User: The target is an HNH endonuclease from Clostridium.

Target sequence: MSEKYCNECGTSYGVELHHIMSRKQLKPLEDCKHNHVNLCYNHHRDHKTGIHHNRKLYLKYRLIFQNYLEMHLLKDYLTREEIKAVLEIKDKPLDRLLKSITMHKGKYAREDVIIKCMADKKVTEDEILELEL

Starting minibinder: SLTKLDKAEILYDVFKVVAEMFKQMKSLKGGLEVALRWVSYSIAVSKDEPELYNEYKSLKSKLKKAETKEEALEVFKEVLEVMKRDVERKRAQ

All structures and binding changes here are computational predictions, not measurements.

In the first step, what does F to M at binder position 22 do to affinity?

Model: It reduces predicted affinity, so the parent sequence stays. In the binder's first helix, both F22 and M22 only graze target M71, so the contacts don't explain the loss.

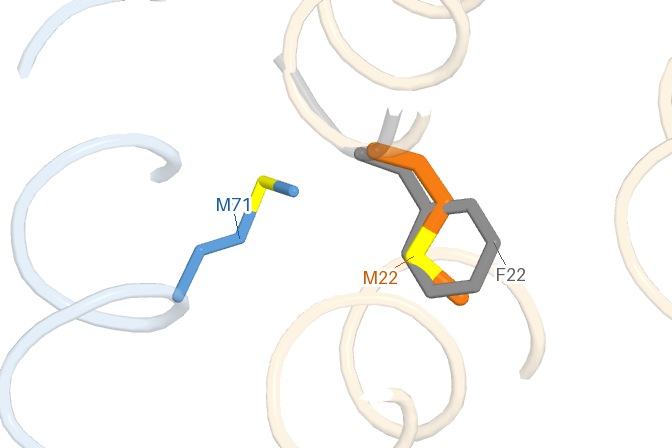
F to M at position 22 near target M71, with the old side chain gray, the new one orange and target residues blue. Here and below, any dashes link polar atoms that lie close in one sampled model; the description keeps to bonds found in a majority of the models.

User: Describe the binding consequence of D to Q at position 6.

Model: A steep predicted decline. Binder D6, in the first helix, forms a salt bridge with target K56. Neutral glutamine holds no lasting contact, and binder K7 loses its hydrogen bond to the backbone of target L131. The negative charge probably helps anchor this end.

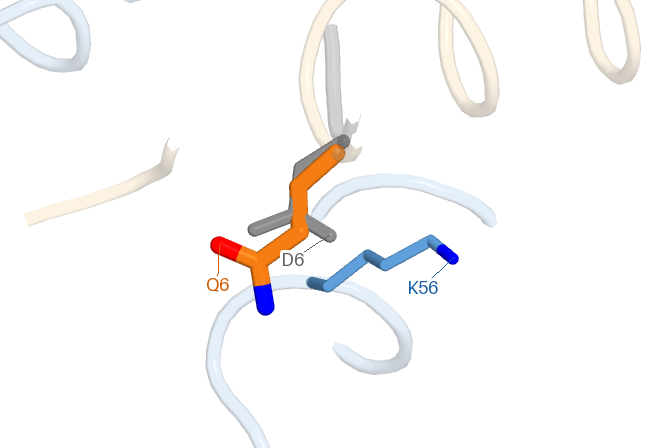
D to Q at position 6, with target K56.

User: Does F to L at position 22 make this a weaker binder?

Model: Yes, it is predicted to be far weaker. Binder F22 only brushes target M71, and the variant cannot be placed reliably on the target, leaving the cause unclear.

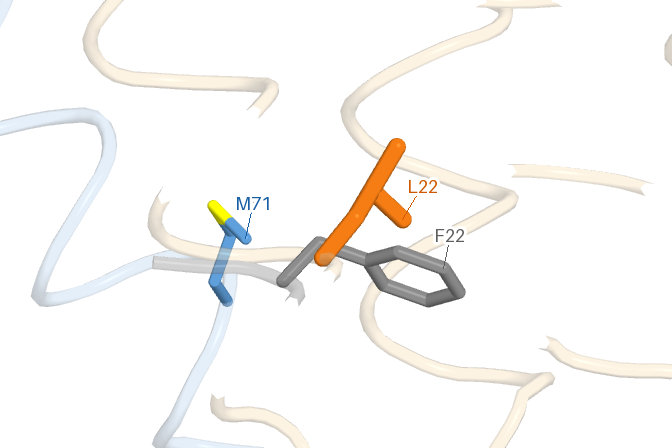
F to L at position 22 near target M71, with the variant overlaid on the parent's pose.

User: Does M to L at position 25 give a weaker or stronger partner?

Model: Much weaker, the model suggests. Binder M25, in the loop between the first two helices, rests against target M71 and H72. With leucine the binder docks differently, and L25 meets target L74, K75 and R110. The branched side chain may fit the original site poorly.

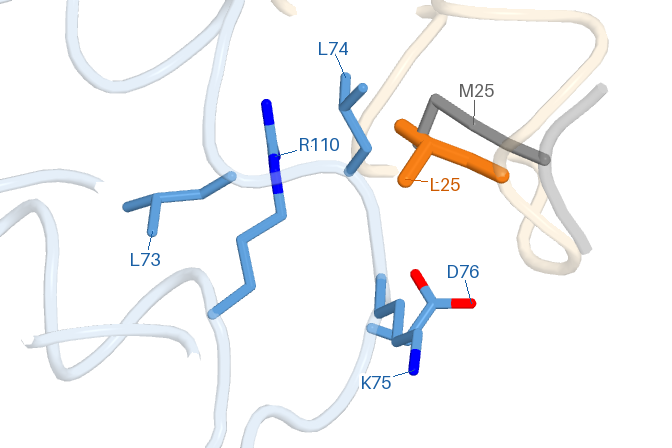
M to L at position 25 near target L74, K75 and R110, with the old binder overlaid on the new pose.

User: Is binding impaired by D to E at position 6?

Model: Yes, predicted binding is impaired. Binder E6 still touches target K56 but lacks the salt bridge, and binder V45 leaves target E132. Since the charge is unchanged, aspartate's shorter reach seems to matter.

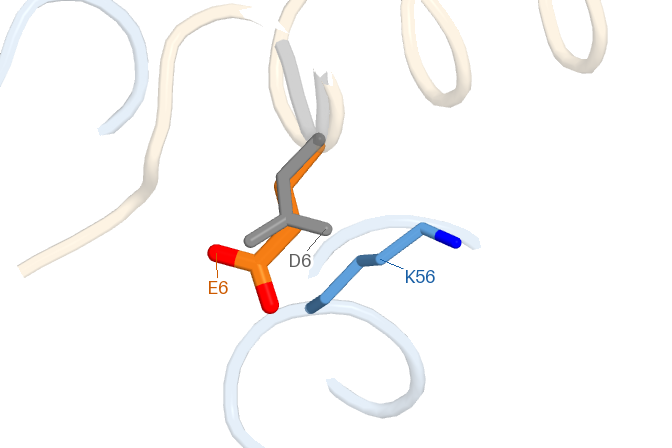
D to E at position 6, with target K56.

User: Should K to R at position 47 be considered a gain-of-binding substitution?

Model: No, it is modelled as neutral and is not kept. Binder K47, in a loop, skims target E132, while arginine finds no stable partner. Binder V45 again leaves target E132, so that contact looks dispensable.

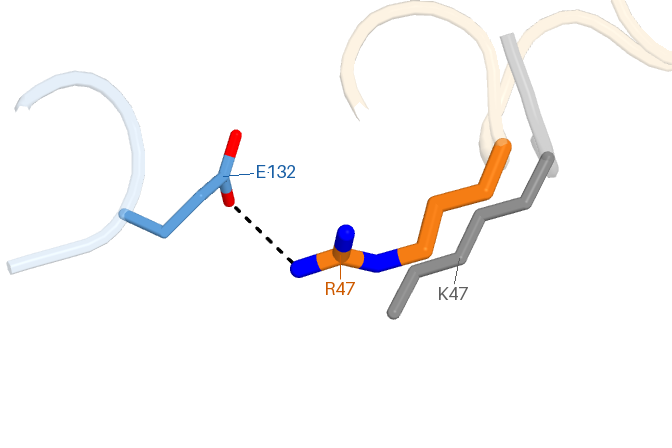
K to R at position 47, with target E132.

User: What does G to R at position 30 do to affinity?

Model: It raises predicted affinity, and this variant becomes the parent sequence. Binder G30, in the second helix, hardly reaches target M71 and L74. Arginine lies against both, hydrogen bonds to the L74 backbone and forms a salt bridge with target D76. It also contacts target R110, and the gains apparently outweigh that nearby like charge.

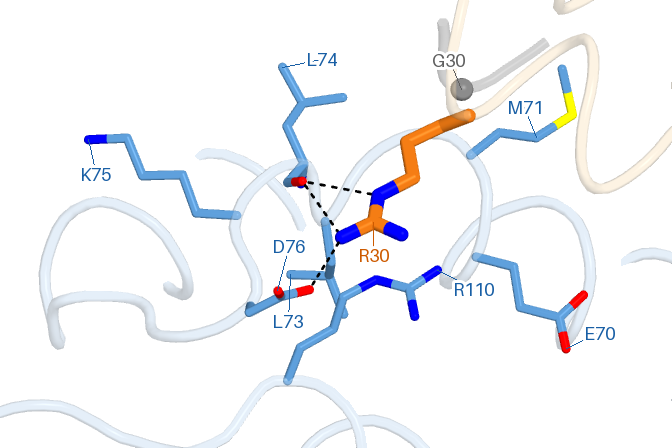
G to R at position 30, with target M71, L74, D76 and R110.

User: On this parent sequence, sum up the effect of F to L at position 22.

Model: A large decline in computed binding. Binder F22 now sits against target M71, as does leucine. However, binder V18 and M25 lose target M71, and binder M21 loses target H72. Position 22 may therefore support the neighboring hydrophobic side chains, a job leucine seems to do badly.

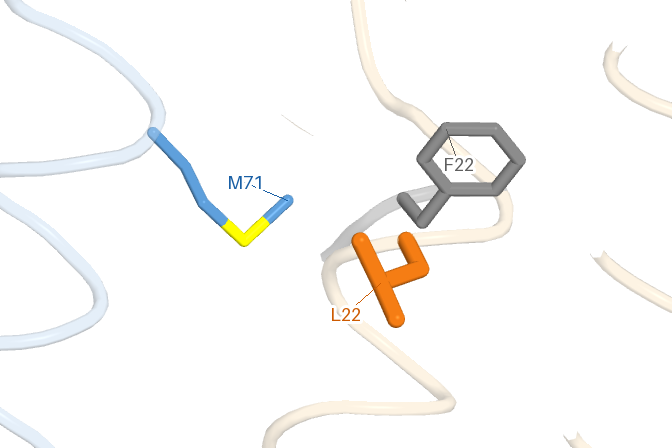
F to L at position 22, with target M71.

User: Does K to R at position 7 weaken the binder?

Model: No, predicted binding is about unchanged, and lysine stays. Binder K7, in the first helix, contacts target L131 and hydrogen bonds to its backbone. Arginine keeps the charge but only grazes target L129 and E130, suggesting the L131 contacts are not essential.

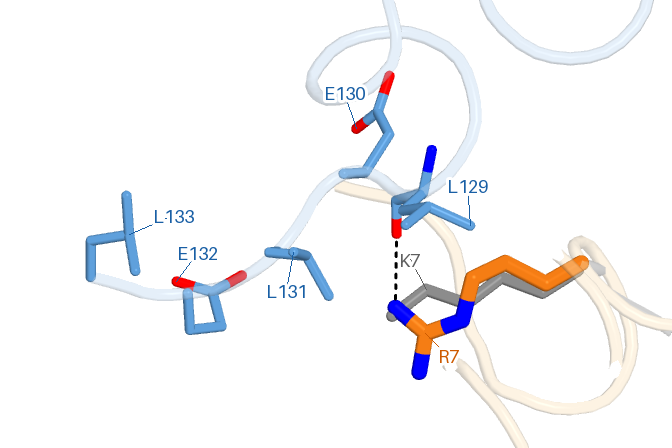
K to R at position 7, with target L129, E130 and L131.

User: Is the variant with W to E at position 38 a weaker or stronger partner?

Model: Stronger, by prediction, and it becomes the parent sequence, retaining R30. In the second helix, binder E38 touches target L63 and hydrogen bonds to target N67, as tryptophan does, but no longer packs against N67. Elsewhere, binder L2 gains packing and a backbone hydrogen bond with target E130, binder I10 reaches target K60, binder L2 and K7 stop packing against target L131, and binder S27 leaves target L74. Removing the bulky ring may let the helices settle better.

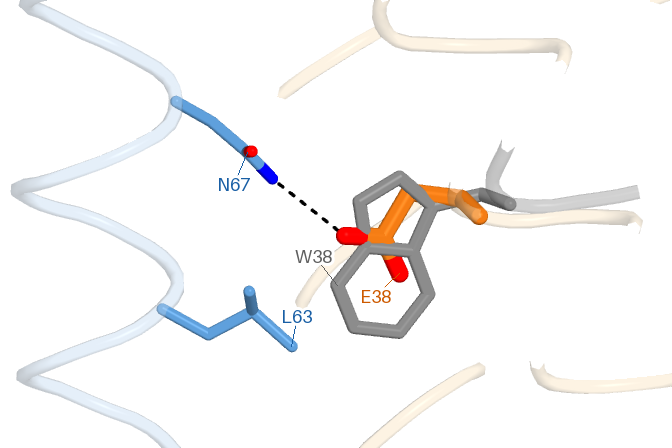
W to E at position 38, with target L63 and N67.

User: Is binding impaired by K to E at position 7?

Model: Yes, severely, in the model. Binder K7 lightly touches target I128, L129 and E130, whereas glutamate lands against target E132, another negative charge. Binder L2 loses its hold on target E130, and binder E38 leaves target L63. Repulsion from the target's acidic tail is a likely cause.

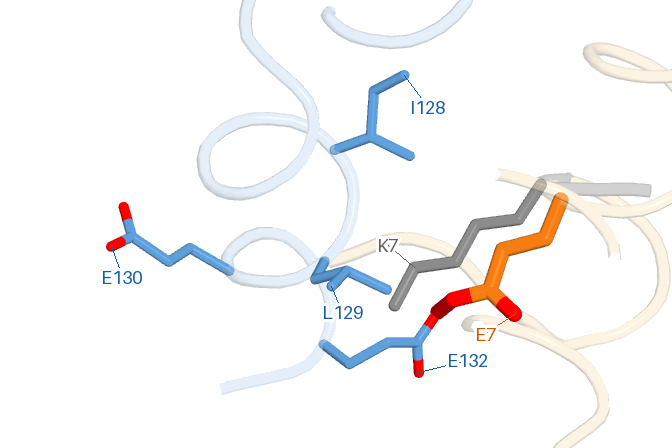
K to E at position 7, with target I128, L129, E130 and E132.

User: Does V to E at position 14 count as a gain-of-binding step?

Model: No, it brings a large predicted loss. Binder V14, in the first helix, nestles against target K60 and L63. Glutamate keeps no steady contact, binder L2 loses target E130, and binder M21 loses target N67. Burying a charge here is probably costly, even with a lysine nearby.

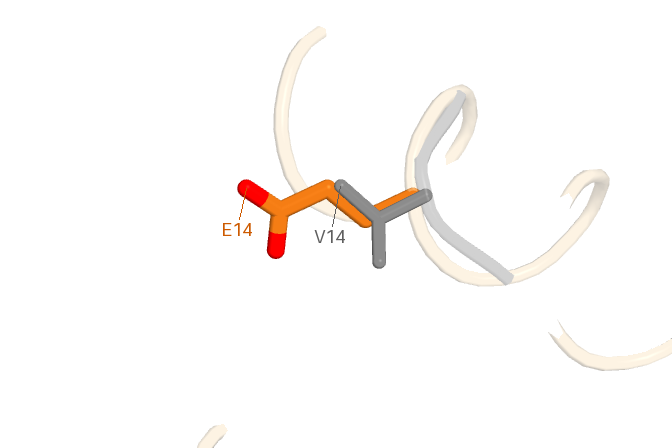
V to E at position 14, with the old binder overlaid on the new pose and no target residue near enough to draw.

User: What does M to A at position 25 do to affinity?

Model: It leaves expected affinity about the same, and methionine stays. Both side chains contact target M71. Binder V18, M21 and E38 lose target M71, H72 and L63 respectively, while binder K7 gains a salt bridge with target E130, perhaps compensating. A long side chain seems optional, so leucine's problem may be its shape.

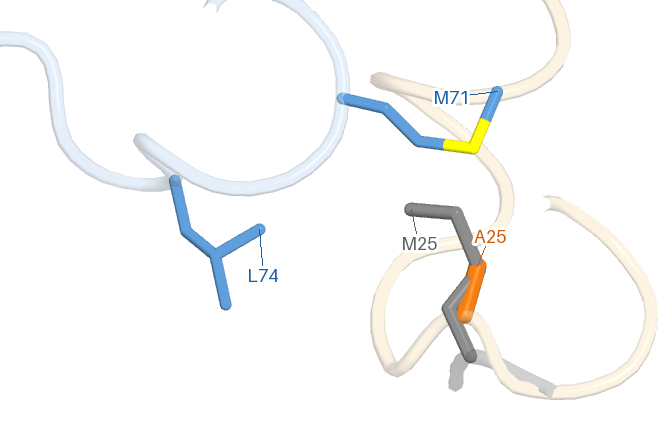
M to A at position 25, with target M71 and L74.

User: Describe the binding consequence of R to S at position 30.

Model: Essentially none is predicted, so arginine stays. Serine gives up target L74, D76 and R110, but still touches target M71 and hydrogen bonds to its backbone. Binder S27 picks up target L74, and binder K7 packs against target E130. The advantage over glycine may lie in packing and backbone hydrogen bonding more than in charge.

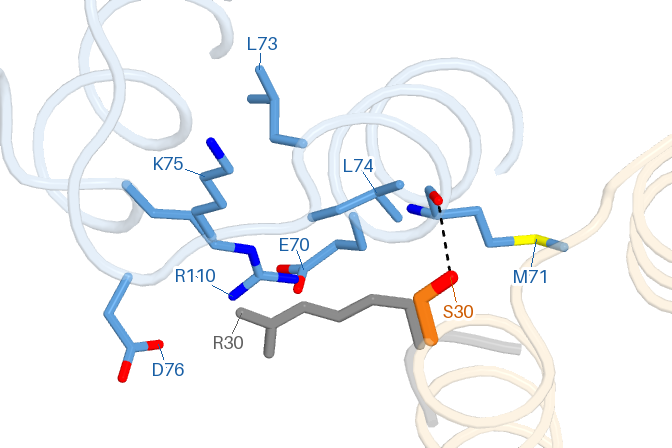
R to S at position 30, with target M71, L74, D76 and R110.

User: Does F to M at position 22 weaken the current parent sequence?

Model: No, modelled binding is about unchanged, and phenylalanine stays. Either residue just brushes target M71. Binder S27 gains target L74, while binder E38 and Y41 lose target L63. This substitution hurts in the starting design, so its effect seems to depend on the surrounding sequence.

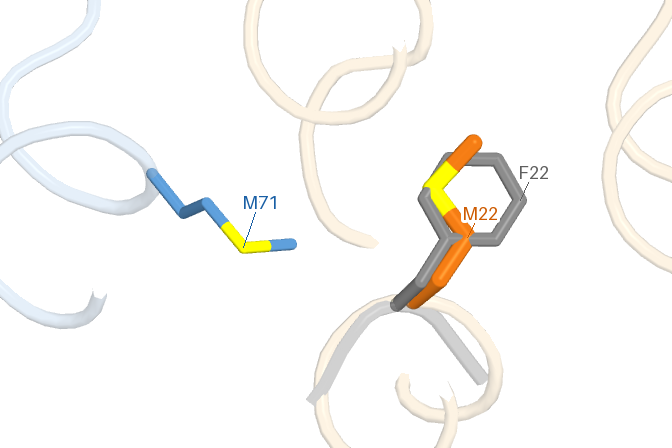
F to M at position 22, with target M71.

User: Does E to Q at position 38 give a weaker or stronger partner?

Model: Neither, according to the prediction, so glutamate stays. Glutamine keeps the hydrogen bond to target N67, though it and binder Y41 no longer rest on target L63. The negative charge appears unnecessary.

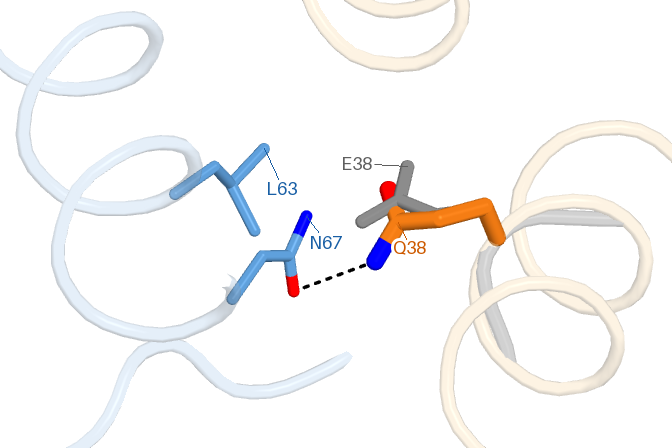
E to Q at position 38, with target L63 and N67.

User: Is binding impaired by E to T at position 38?

Model: No, predicted binding is preserved, and the parent sequence stands. Threonine only grazes target N67, lacking glutamate's hydrogen bond and its contact with target L63, and binder V14 leaves target K60. This supports the idea that the earlier gain comes from removing tryptophan's bulk.

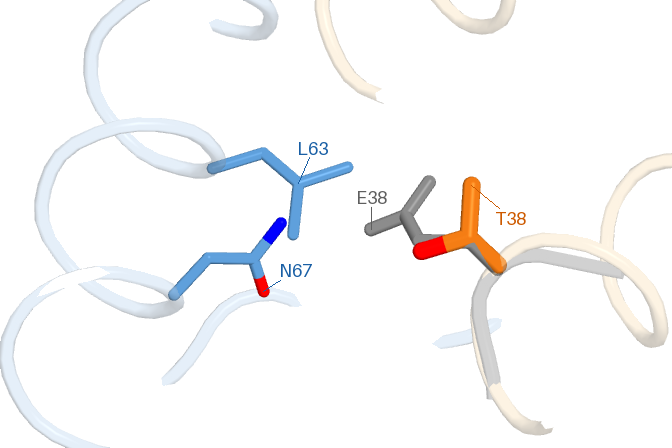
E to T at position 38, with target L63 and N67.

User: Should A to N at position 44 be considered a gain-of-binding substitution?

Model: No, its computed effect is neutral, and it is not kept. Binder A44, in the second helix, lies against target E125 and L129. Asparagine keeps the L129 contact and trades packing on E125 for a hydrogen bond, apparently an even exchange.

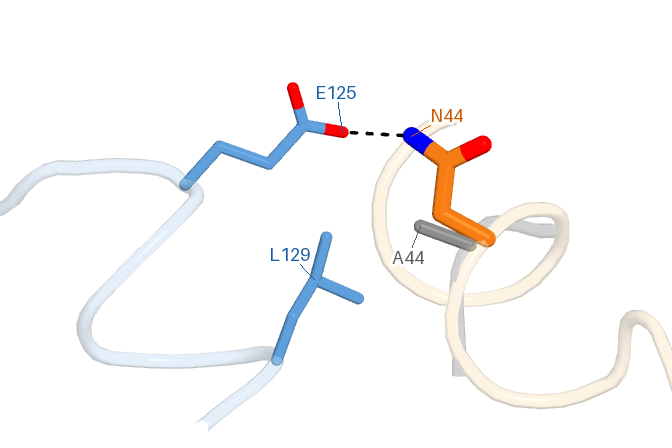
A to N at position 44, with target E125 and L129.

User: Which design is best overall, and what does this target want from a binder?

Model: The best carries G to R at position 30 and W to E at position 38. It is predicted to bind far better than the start, with a confidently modelled interface.

Final sequence: SLTKLDKAEILYDVFKVVAEMFKQMKSLKRGLEVALREVSYSIAVSKDEPELYNEYKSLKSKLKKAETKEEALEVFKEVLEVMKRDVERKRAQ

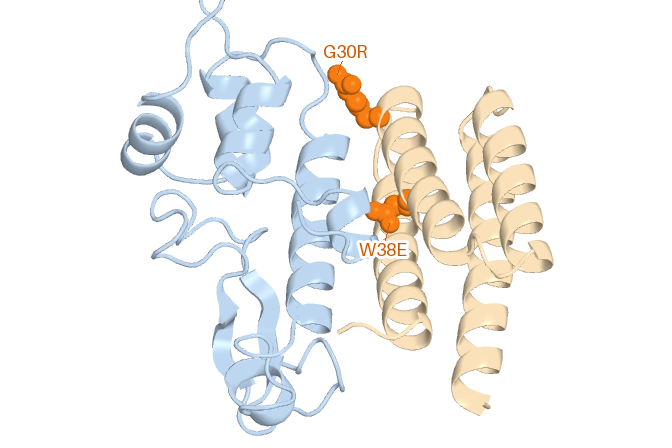
The final complex, with the target pale blue, the binder pale orange and the side chains that differ from the start as orange spheres.

The predictions favor a hydrophobic center, with binder V14, V17, V18, M21 and V34 covering the target helix from K60 to H72. Salt bridges flank it: binder D6 and E9 with target K56, binder D13 with target K60, and binder R37 with target E70. Binder Y41 and A44 add packing around target E125, I128 and L129.

Among the binder positions varied, the predictions favor aspartate at 6, a positive charge at 7, nonpolar valine at 14 and phenylalanine at 22. Position 30 suits arginine or serine, which can hydrogen bond to the target backbone, and 38 suits a polar residue smaller than tryptophan. They argue against glutamine or glutamate at 6, glutamate at 7 or 14, and leucine at 22 or 25.